Nanobody variants against bacterial thioredoxin

The target is bacterial thioredoxin: MPASDTPLDVNATDFDDIIQQASVPVLVDFWASWCGPCQAAAPEVAKLAKSNAGKALVLKVNTEQQQALAARYGVRSIPFFAVFKNGQIHWQQAGLMSAAQLNQALHS

The starting nanobody, numbered sequentially like the target, is: QLQLVESGGGLVQAGGSLRLSCTASGSTYNAGWFRQGPGKEREFVAYISWDGSSTYYADSVKGRFTISRDNAKNTLYLQMNSLKSEDTAVYYCAAATPQNIFAPVWGKGTRVTVSS

Predicted structure:
Amino acid sequence: MPASDTPLDVNATDFDDIIQQASVPVLVDFWASWCGPCQAAAPEVAKLAKSNAGKALVLKVNTEQQQALAARYGVRSIPFFAVFKNGQIHWQQAGLMSAAQLNQALHS
Amino acid sequence: QLQLVESGGGLVQAGGSLRLSCTASGSTYNAGWFRQGPGKEREFVAYISWDGSSTYYADSVKGRFTISRDNAKNTLYLQMNSLKSEDTAVYYCAAATPQNIFAPVWGKGTRVTVSS
Repeated sequence: MPASDTPLDVNATDFDDIIQQASVPVLVDFWASWCGPCQAAAPEVAKLAKSNAGKALVLKVNTEQQQALAARYGVRSIPFFAVFKNGQIHWQQAGLMSAAQLNQALHS
Repeated sequence: QLQLVESGGGLVQAGGSLRLSCTASGSTYNAGWFRQGPGKEREFVAYISWDGSSTYYADSVKGRFTISRDNAKNTLYLQMNSLKSEDTAVYYCAAATPQNIFAPVWGKGTRVTVSS
């Protein structure tokens, strides 16, 4: 798994591989380009990725492209955030979140 | 098969106002307005939740544009005030349905031209 200081756009196959293999917490942002609040979340998610480079992974899942993946996790409103630790979901929440709020969830 | 039809576009002088409407053939979920200016990529303008309780705007239009909806009429509105030449674009509405909240249906657009 590459360490990254930016969010990684992933399809379902890469998502599954990363979640199962990551040795650090993984924050997932379920979003879509037509979703205005998702655009407000994008710079916050970018800040989170930069401040956690080497310590966590930040993934972006485009729900228009990855509808089955979004449905698997019960996503019904976007933006939707989930934190995975050791391959298992640890925390999730729908709605616009700041980088500080996401960082708190990531390290909870 | 949801259909969206925009109306209300036209030519307006800078500083003027224009109201766009988007009429849907059935119930819609979360919805928004987008625009594409000459030589530019399509960009987000405004977004409204299905029940009208939450709105969000692109920074370039905050304070000047207002999105609203009338669910009884299956209609979405964009009130555009203090128009600038930079607002010249084709404006598109987009809406999801209760049956597919992940992918919107798009209208064909209405042209707005702001003259100096």

All structures and effects on binding described here are computed predictions, with no experimental test behind them.

Trial 1 makes I101Y, at a binder residue that rests against target R76. The mutation is predicted to be beneficial and enters the baseline. Y101 keeps the R76 contact, and neighboring binder F102 now also reaches target A71. A flat aromatic ring probably suits the arginine's guanidinium group better than a branched aliphatic chain does.

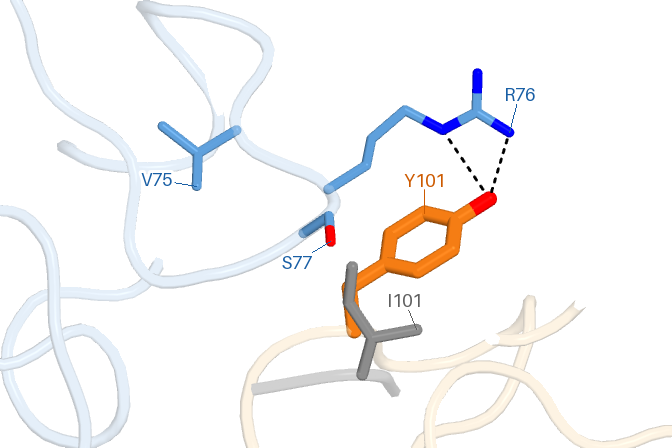
I101Y beside target V75, R76 and S77, with the old side chain gray, the new one orange and target residues blue. Here and below, any dashes link polar atoms that lie close in one sampled model; the text counts only contacts that most of the models share.

Trial 2 replaces that tyrosine on target R76 with methionine, Y101M. Computed binding goes down sharply. M101 still touches R76, but binder N30 loses a hydrogen bond to target S77, and binder F102 leaves target A71. The ring may help hold these surrounding contacts in place.

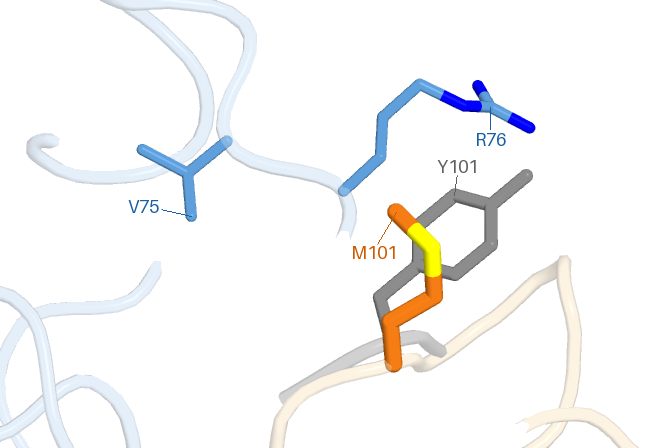
Y101M beside target V75 and R76.

In trial 3, Y29V changes a binder tyrosine that lies against target loop residues R76 and S77. The variant is predicted to bind much more weakly. V29 makes no lasting contact with the target, presumably because valine is too short to reach the loop.

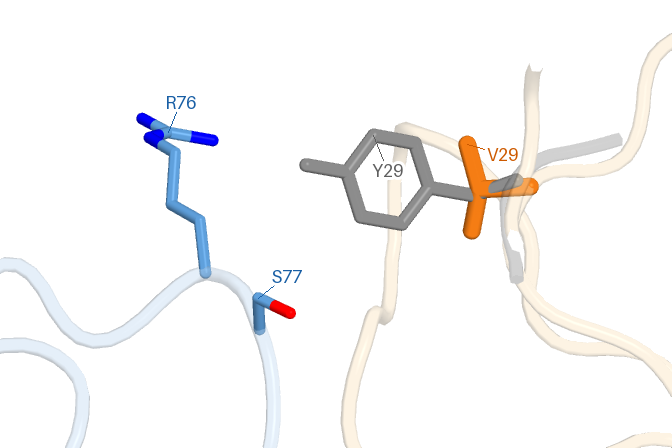
Y29V beside target R76 and S77.

Trial 4 combines Y29M, at the same contact with target R76 and S77, and A103K, where alanine only grazes target E64 and Q67. The pair is predicted to be deleterious. M29 does not stay on the target, and K103 is as peripheral as the alanine. Losing the tyrosine contacts is the likelier cause, although the two effects are not separated.

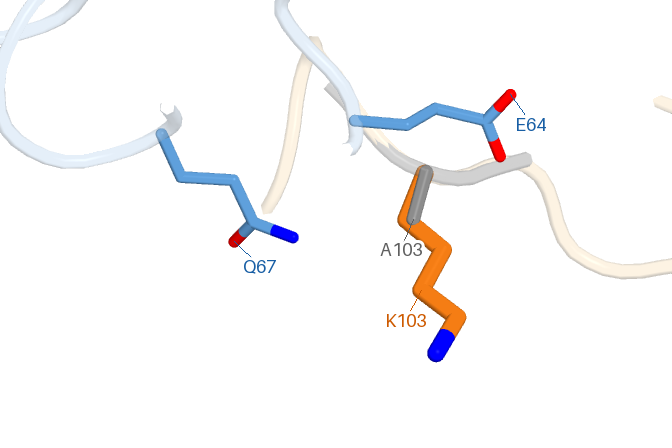
A103K beside target E64 and Q67.

Trial 5 pairs N100D with Y101K. In the baseline, binder N100 brushes target Q67 and Y101 sits on target R76. Together the mutations are predicted to destabilize the complex greatly. The variant has no reliably modeled position on the target, so its contacts cannot be read. Repulsion between lysine and R76 is plausible, but the aspartate may also contribute.

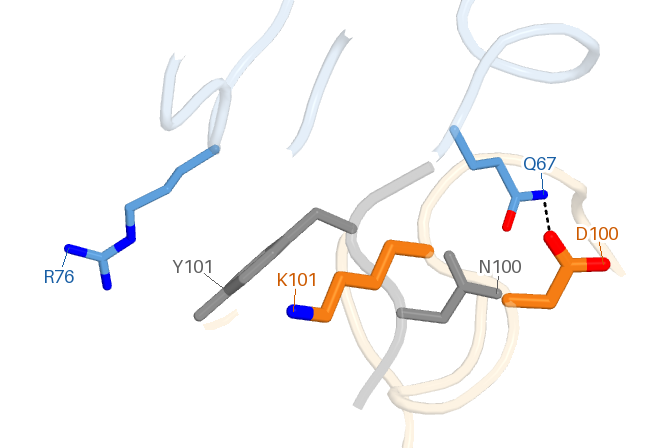
Y101K and N100D beside target Q67 and R76.

Trial 6 tests N30T, at the binder asparagine that hydrogen-bonds to target S77. This is predicted to be very harmful, and the binding orientation becomes uncertain. Threonine can form hydrogen bonds too, but its shorter, branched side chain may not place a polar group where S77 needs it.

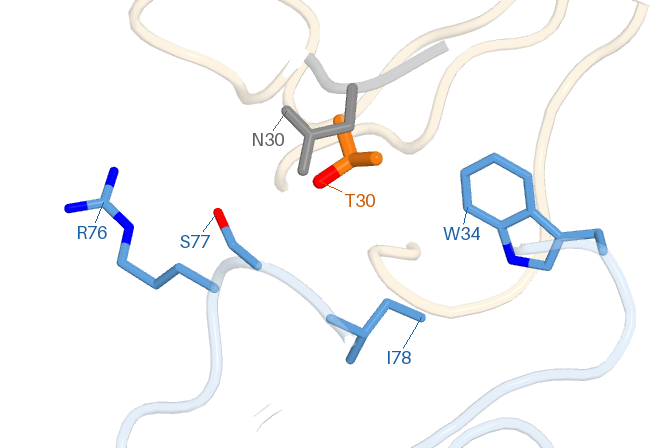
N30T beside target W34, R76, S77 and I78.

Trial 7 alters two binder tyrosines with Y29H and Y47I. The first contacts target R76 and S77, and the second target P37. Computed binding goes down. H29 keeps R76 but not S77, I47 touches target W34 as well as P37, and binder F102 loses target A71. These losses may outweigh the added contact, though neither mutation is tested alone.

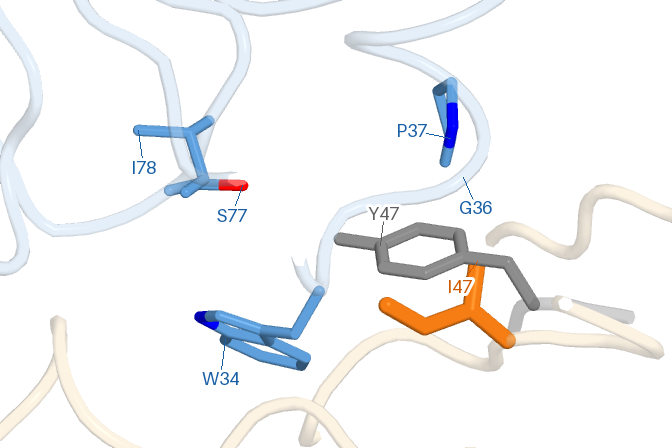
Y47I beside target W34, G36, P37, S77 and I78.

In trial 8, Y47W enlarges the binder ring that lies on target P37. The variant is predicted to bind more tightly and becomes the baseline. W47 spans target W34, C35 and P37, which suggests that the broader indole covers more of this largely nonpolar patch where a loop meets a helix.

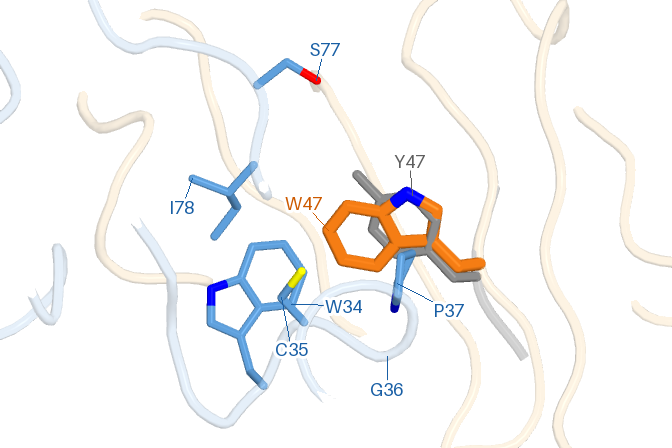
Y47W beside target W34, C35, G36, P37, S77 and I78.

Trial 9 introduces P104F, at a binder proline nestled against target W34. The change is predicted to be strongly deleterious. No well-defined complex emerges, possibly because the space beside the tryptophan cannot hold a phenyl ring.

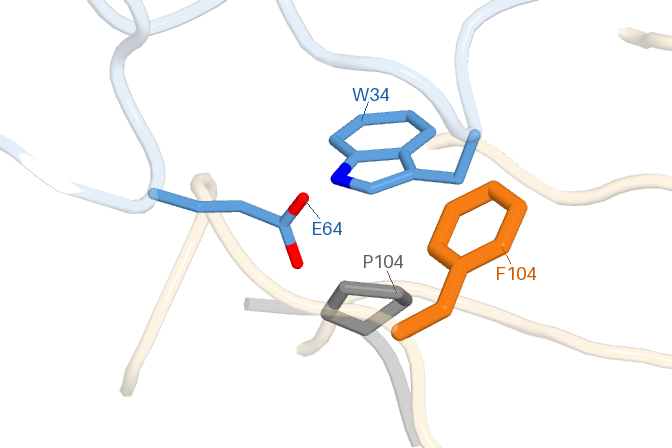
P104F beside target W34 and E64.

Trial 10 puts glutamine in place of the tyrosine on target R76, Y101Q. Computed binding drops steeply. Q101 only skims target W34, R76 and S77. Binder F102 gains a backbone hydrogen bond to target W34, but binder Y29 and N30 lose their contacts with the target's R76 and S77 loop. A flexible polar chain seems unable to support this region as the ring does.

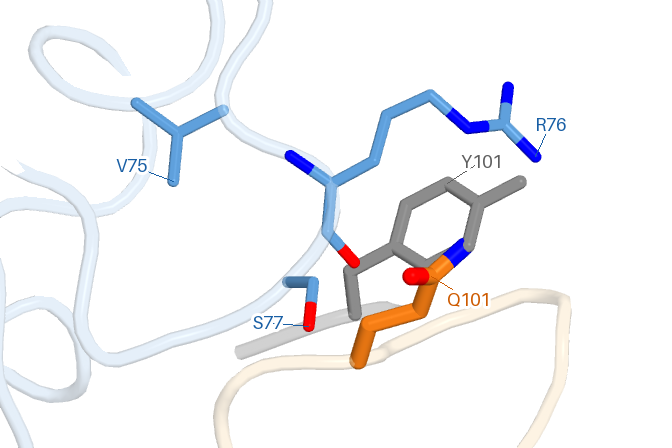
Y101Q beside target V75, R76 and S77.

Trial 11 makes P104A, trimming the proline that touches target W34. It is predicted to be neutral, and the baseline keeps proline. A104 still meets W34, and new hydrogen bonds link binder Y101 to target R76 and the binder F102 backbone to target W34. Meanwhile binder Y29 loses target S77 and F102 loses target A71. These shifts may cancel, and compact size seems to matter more here than proline's rigidity.

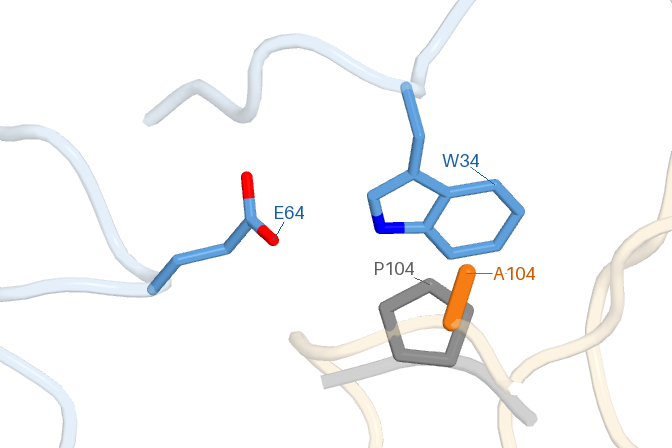
P104A beside target W34 and E64.

In trial 12, A96F replaces another small binder residue in contact with target W34. The mutation is predicted to destabilize the complex severely, and the nanobody can no longer be placed with confidence. Alanine probably leaves room for the target's indole that phenylalanine would take up.

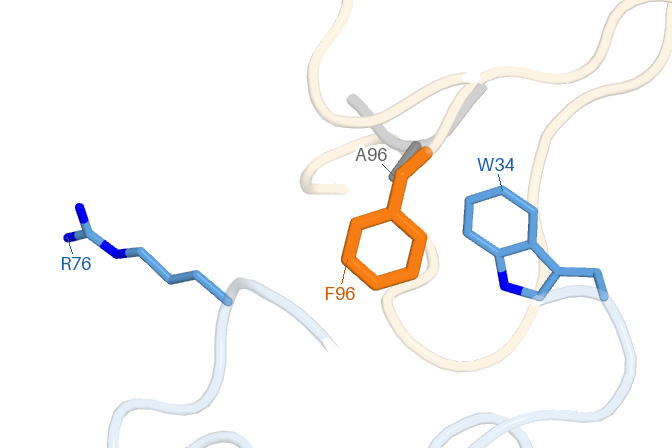
A96F laid onto the baseline's pose, beside target W34 and R76.

Trial 13 combines Y56P and A103E. Binder Y56 covers target G36, P37, A40 and L96, while A103 lies at the fringe of target E64 and Q67. The variant is predicted to bind more weakly. P56 retains only P37, and E103 remains marginal. The lost aromatic surface is a likely cause, though a negative charge near E64 could add to it.

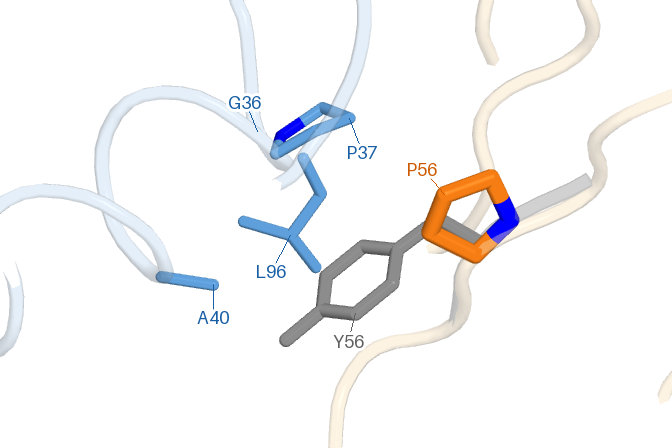
Y56P beside target G36, P37, A40 and L96.

Trial 14 makes Y29I and F102L. Binder Y29 leans on target R76 and S77, and F102 sits among target T63, Q67, A70, A71 and V75. The combination is predicted to be very harmful and yields no dependable pose. Smaller aliphatic chains may fill these sites poorly. Since Y29V alone is already very costly, the share due to F102L is unknown.

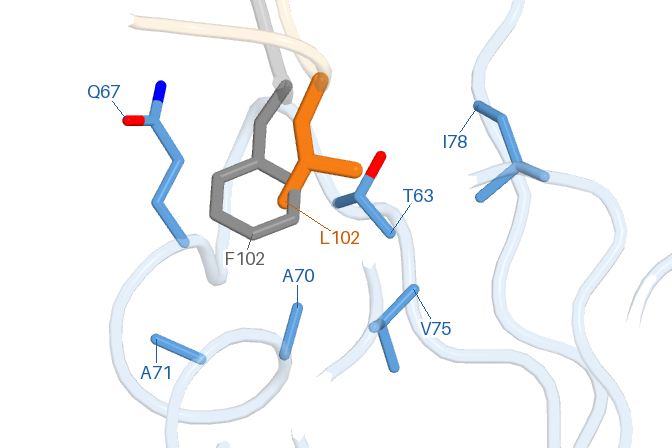
F102L beside target T63, Q67, A70, A71, V75 and I78.

Trial 15 tests Y101R, again at the tyrosine lying on target R76. Computed binding goes down by a wide margin. R101 brings its positive charge close to R76, so repulsion is likely. As with glutamine, binder Y29 and N30 come away from the target loop, and a gained backbone hydrogen bond from binder F102 to target W34 does not compensate.

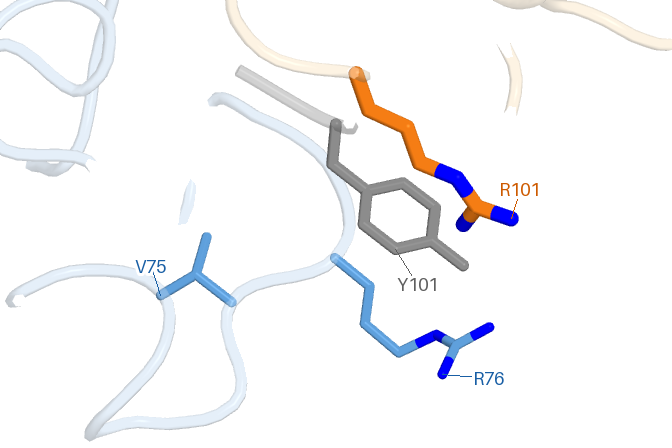
Y101R beside target V75 and R76.

In trial 16, S49Y changes a binder serine that has no consistent contact with the target. It is predicted to be helpful and joins the baseline. Y49 makes only glancing contact with target P37, S77, I78, P79, G95 and L96. It may partly fill a gap, but such light contacts do not clearly explain the gain.

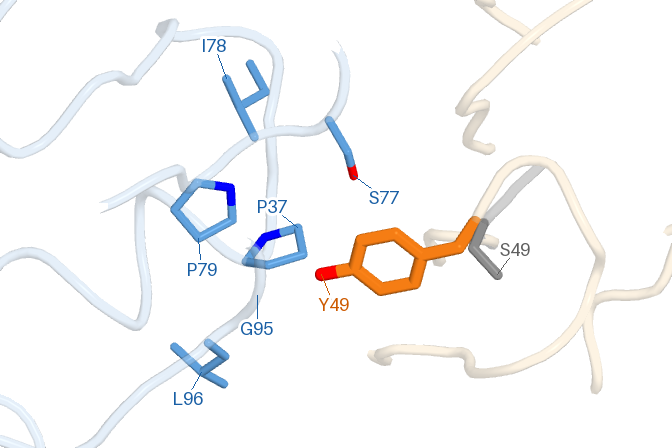
S49Y beside target P37, S77, I78, P79, G95 and L96.

Trial 17 pairs Y49V, at that lightly engaged tyrosine, with A103I, at the alanine just within reach of target E64 and Q67. The pair is predicted to stabilize the complex, and both are kept. V49 has no persistent target contact, whereas I103 settles against E64 and Q67, probably along their methylene groups. That new packing may explain the gain, but no variant isolates either mutation.

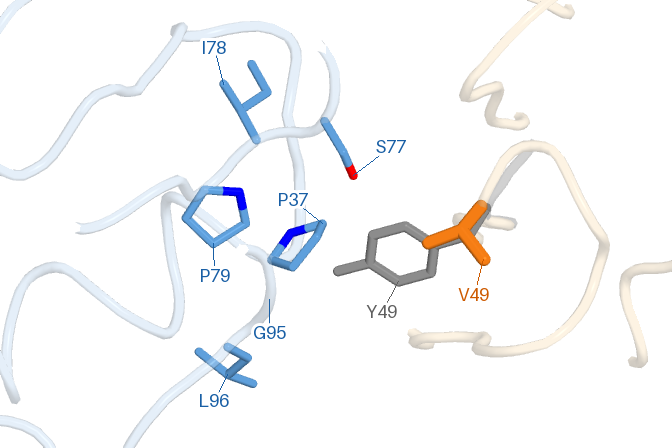
Y49V beside target P37, S77, I78, P79, G95 and L96.

The best design carries Y47W, S49V, I101Y and A103I and is predicted to bind much more tightly than the starting nanobody: QLQLVESGGGLVQAGGSLRLSCTASGSTYNAGWFRQGPGKEREFVAWIVWDGSSTYYADSVKGRFTISRDNAKNTLYLQMNSLKSEDTAVYYCAAATPQNYFIPVWGKGTRVTVSS

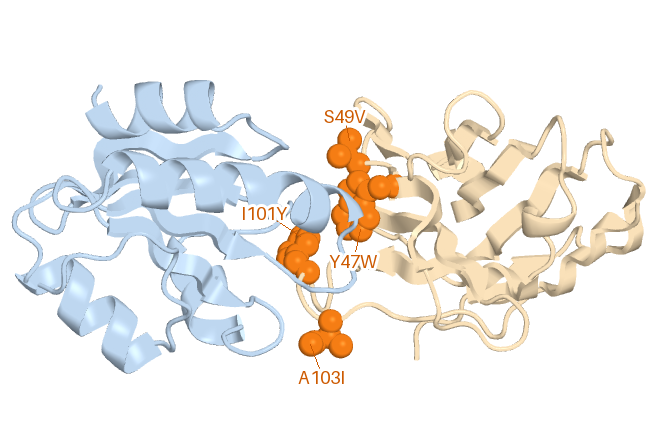
The final complex, with the target pale blue, the binder pale orange and side chains that differ from the start as orange spheres.

The predictions favor aromatic side chains on two parts of this target. At the target's R76 and S77 loop, they prefer tyrosine at binder positions 29 and 101, with N30 supplying a hydrogen bond. Along the target stretch from W34 to A40, they prefer tryptophan at binder position 47 and probably tyrosine at 56. Target W34 is also surrounded by binder F34, A94, A96 and P104, and compact residues suit 96 and 104, with alanine serving about as well as proline at 104.

Around the target helix bearing Q67, the best model has binder F102 and I103 providing hydrophobic packing and N100 a hydrogen bond, although these positions are varied only in paired mutations. Binder position 49 does better with tyrosine than serine, yet needs no steady contact in the best design. The predictions argue against bulky rings at 96 or 104, threonine at 30, smaller replacements for Y29, and flexible or positively charged side chains at 101 facing target R76.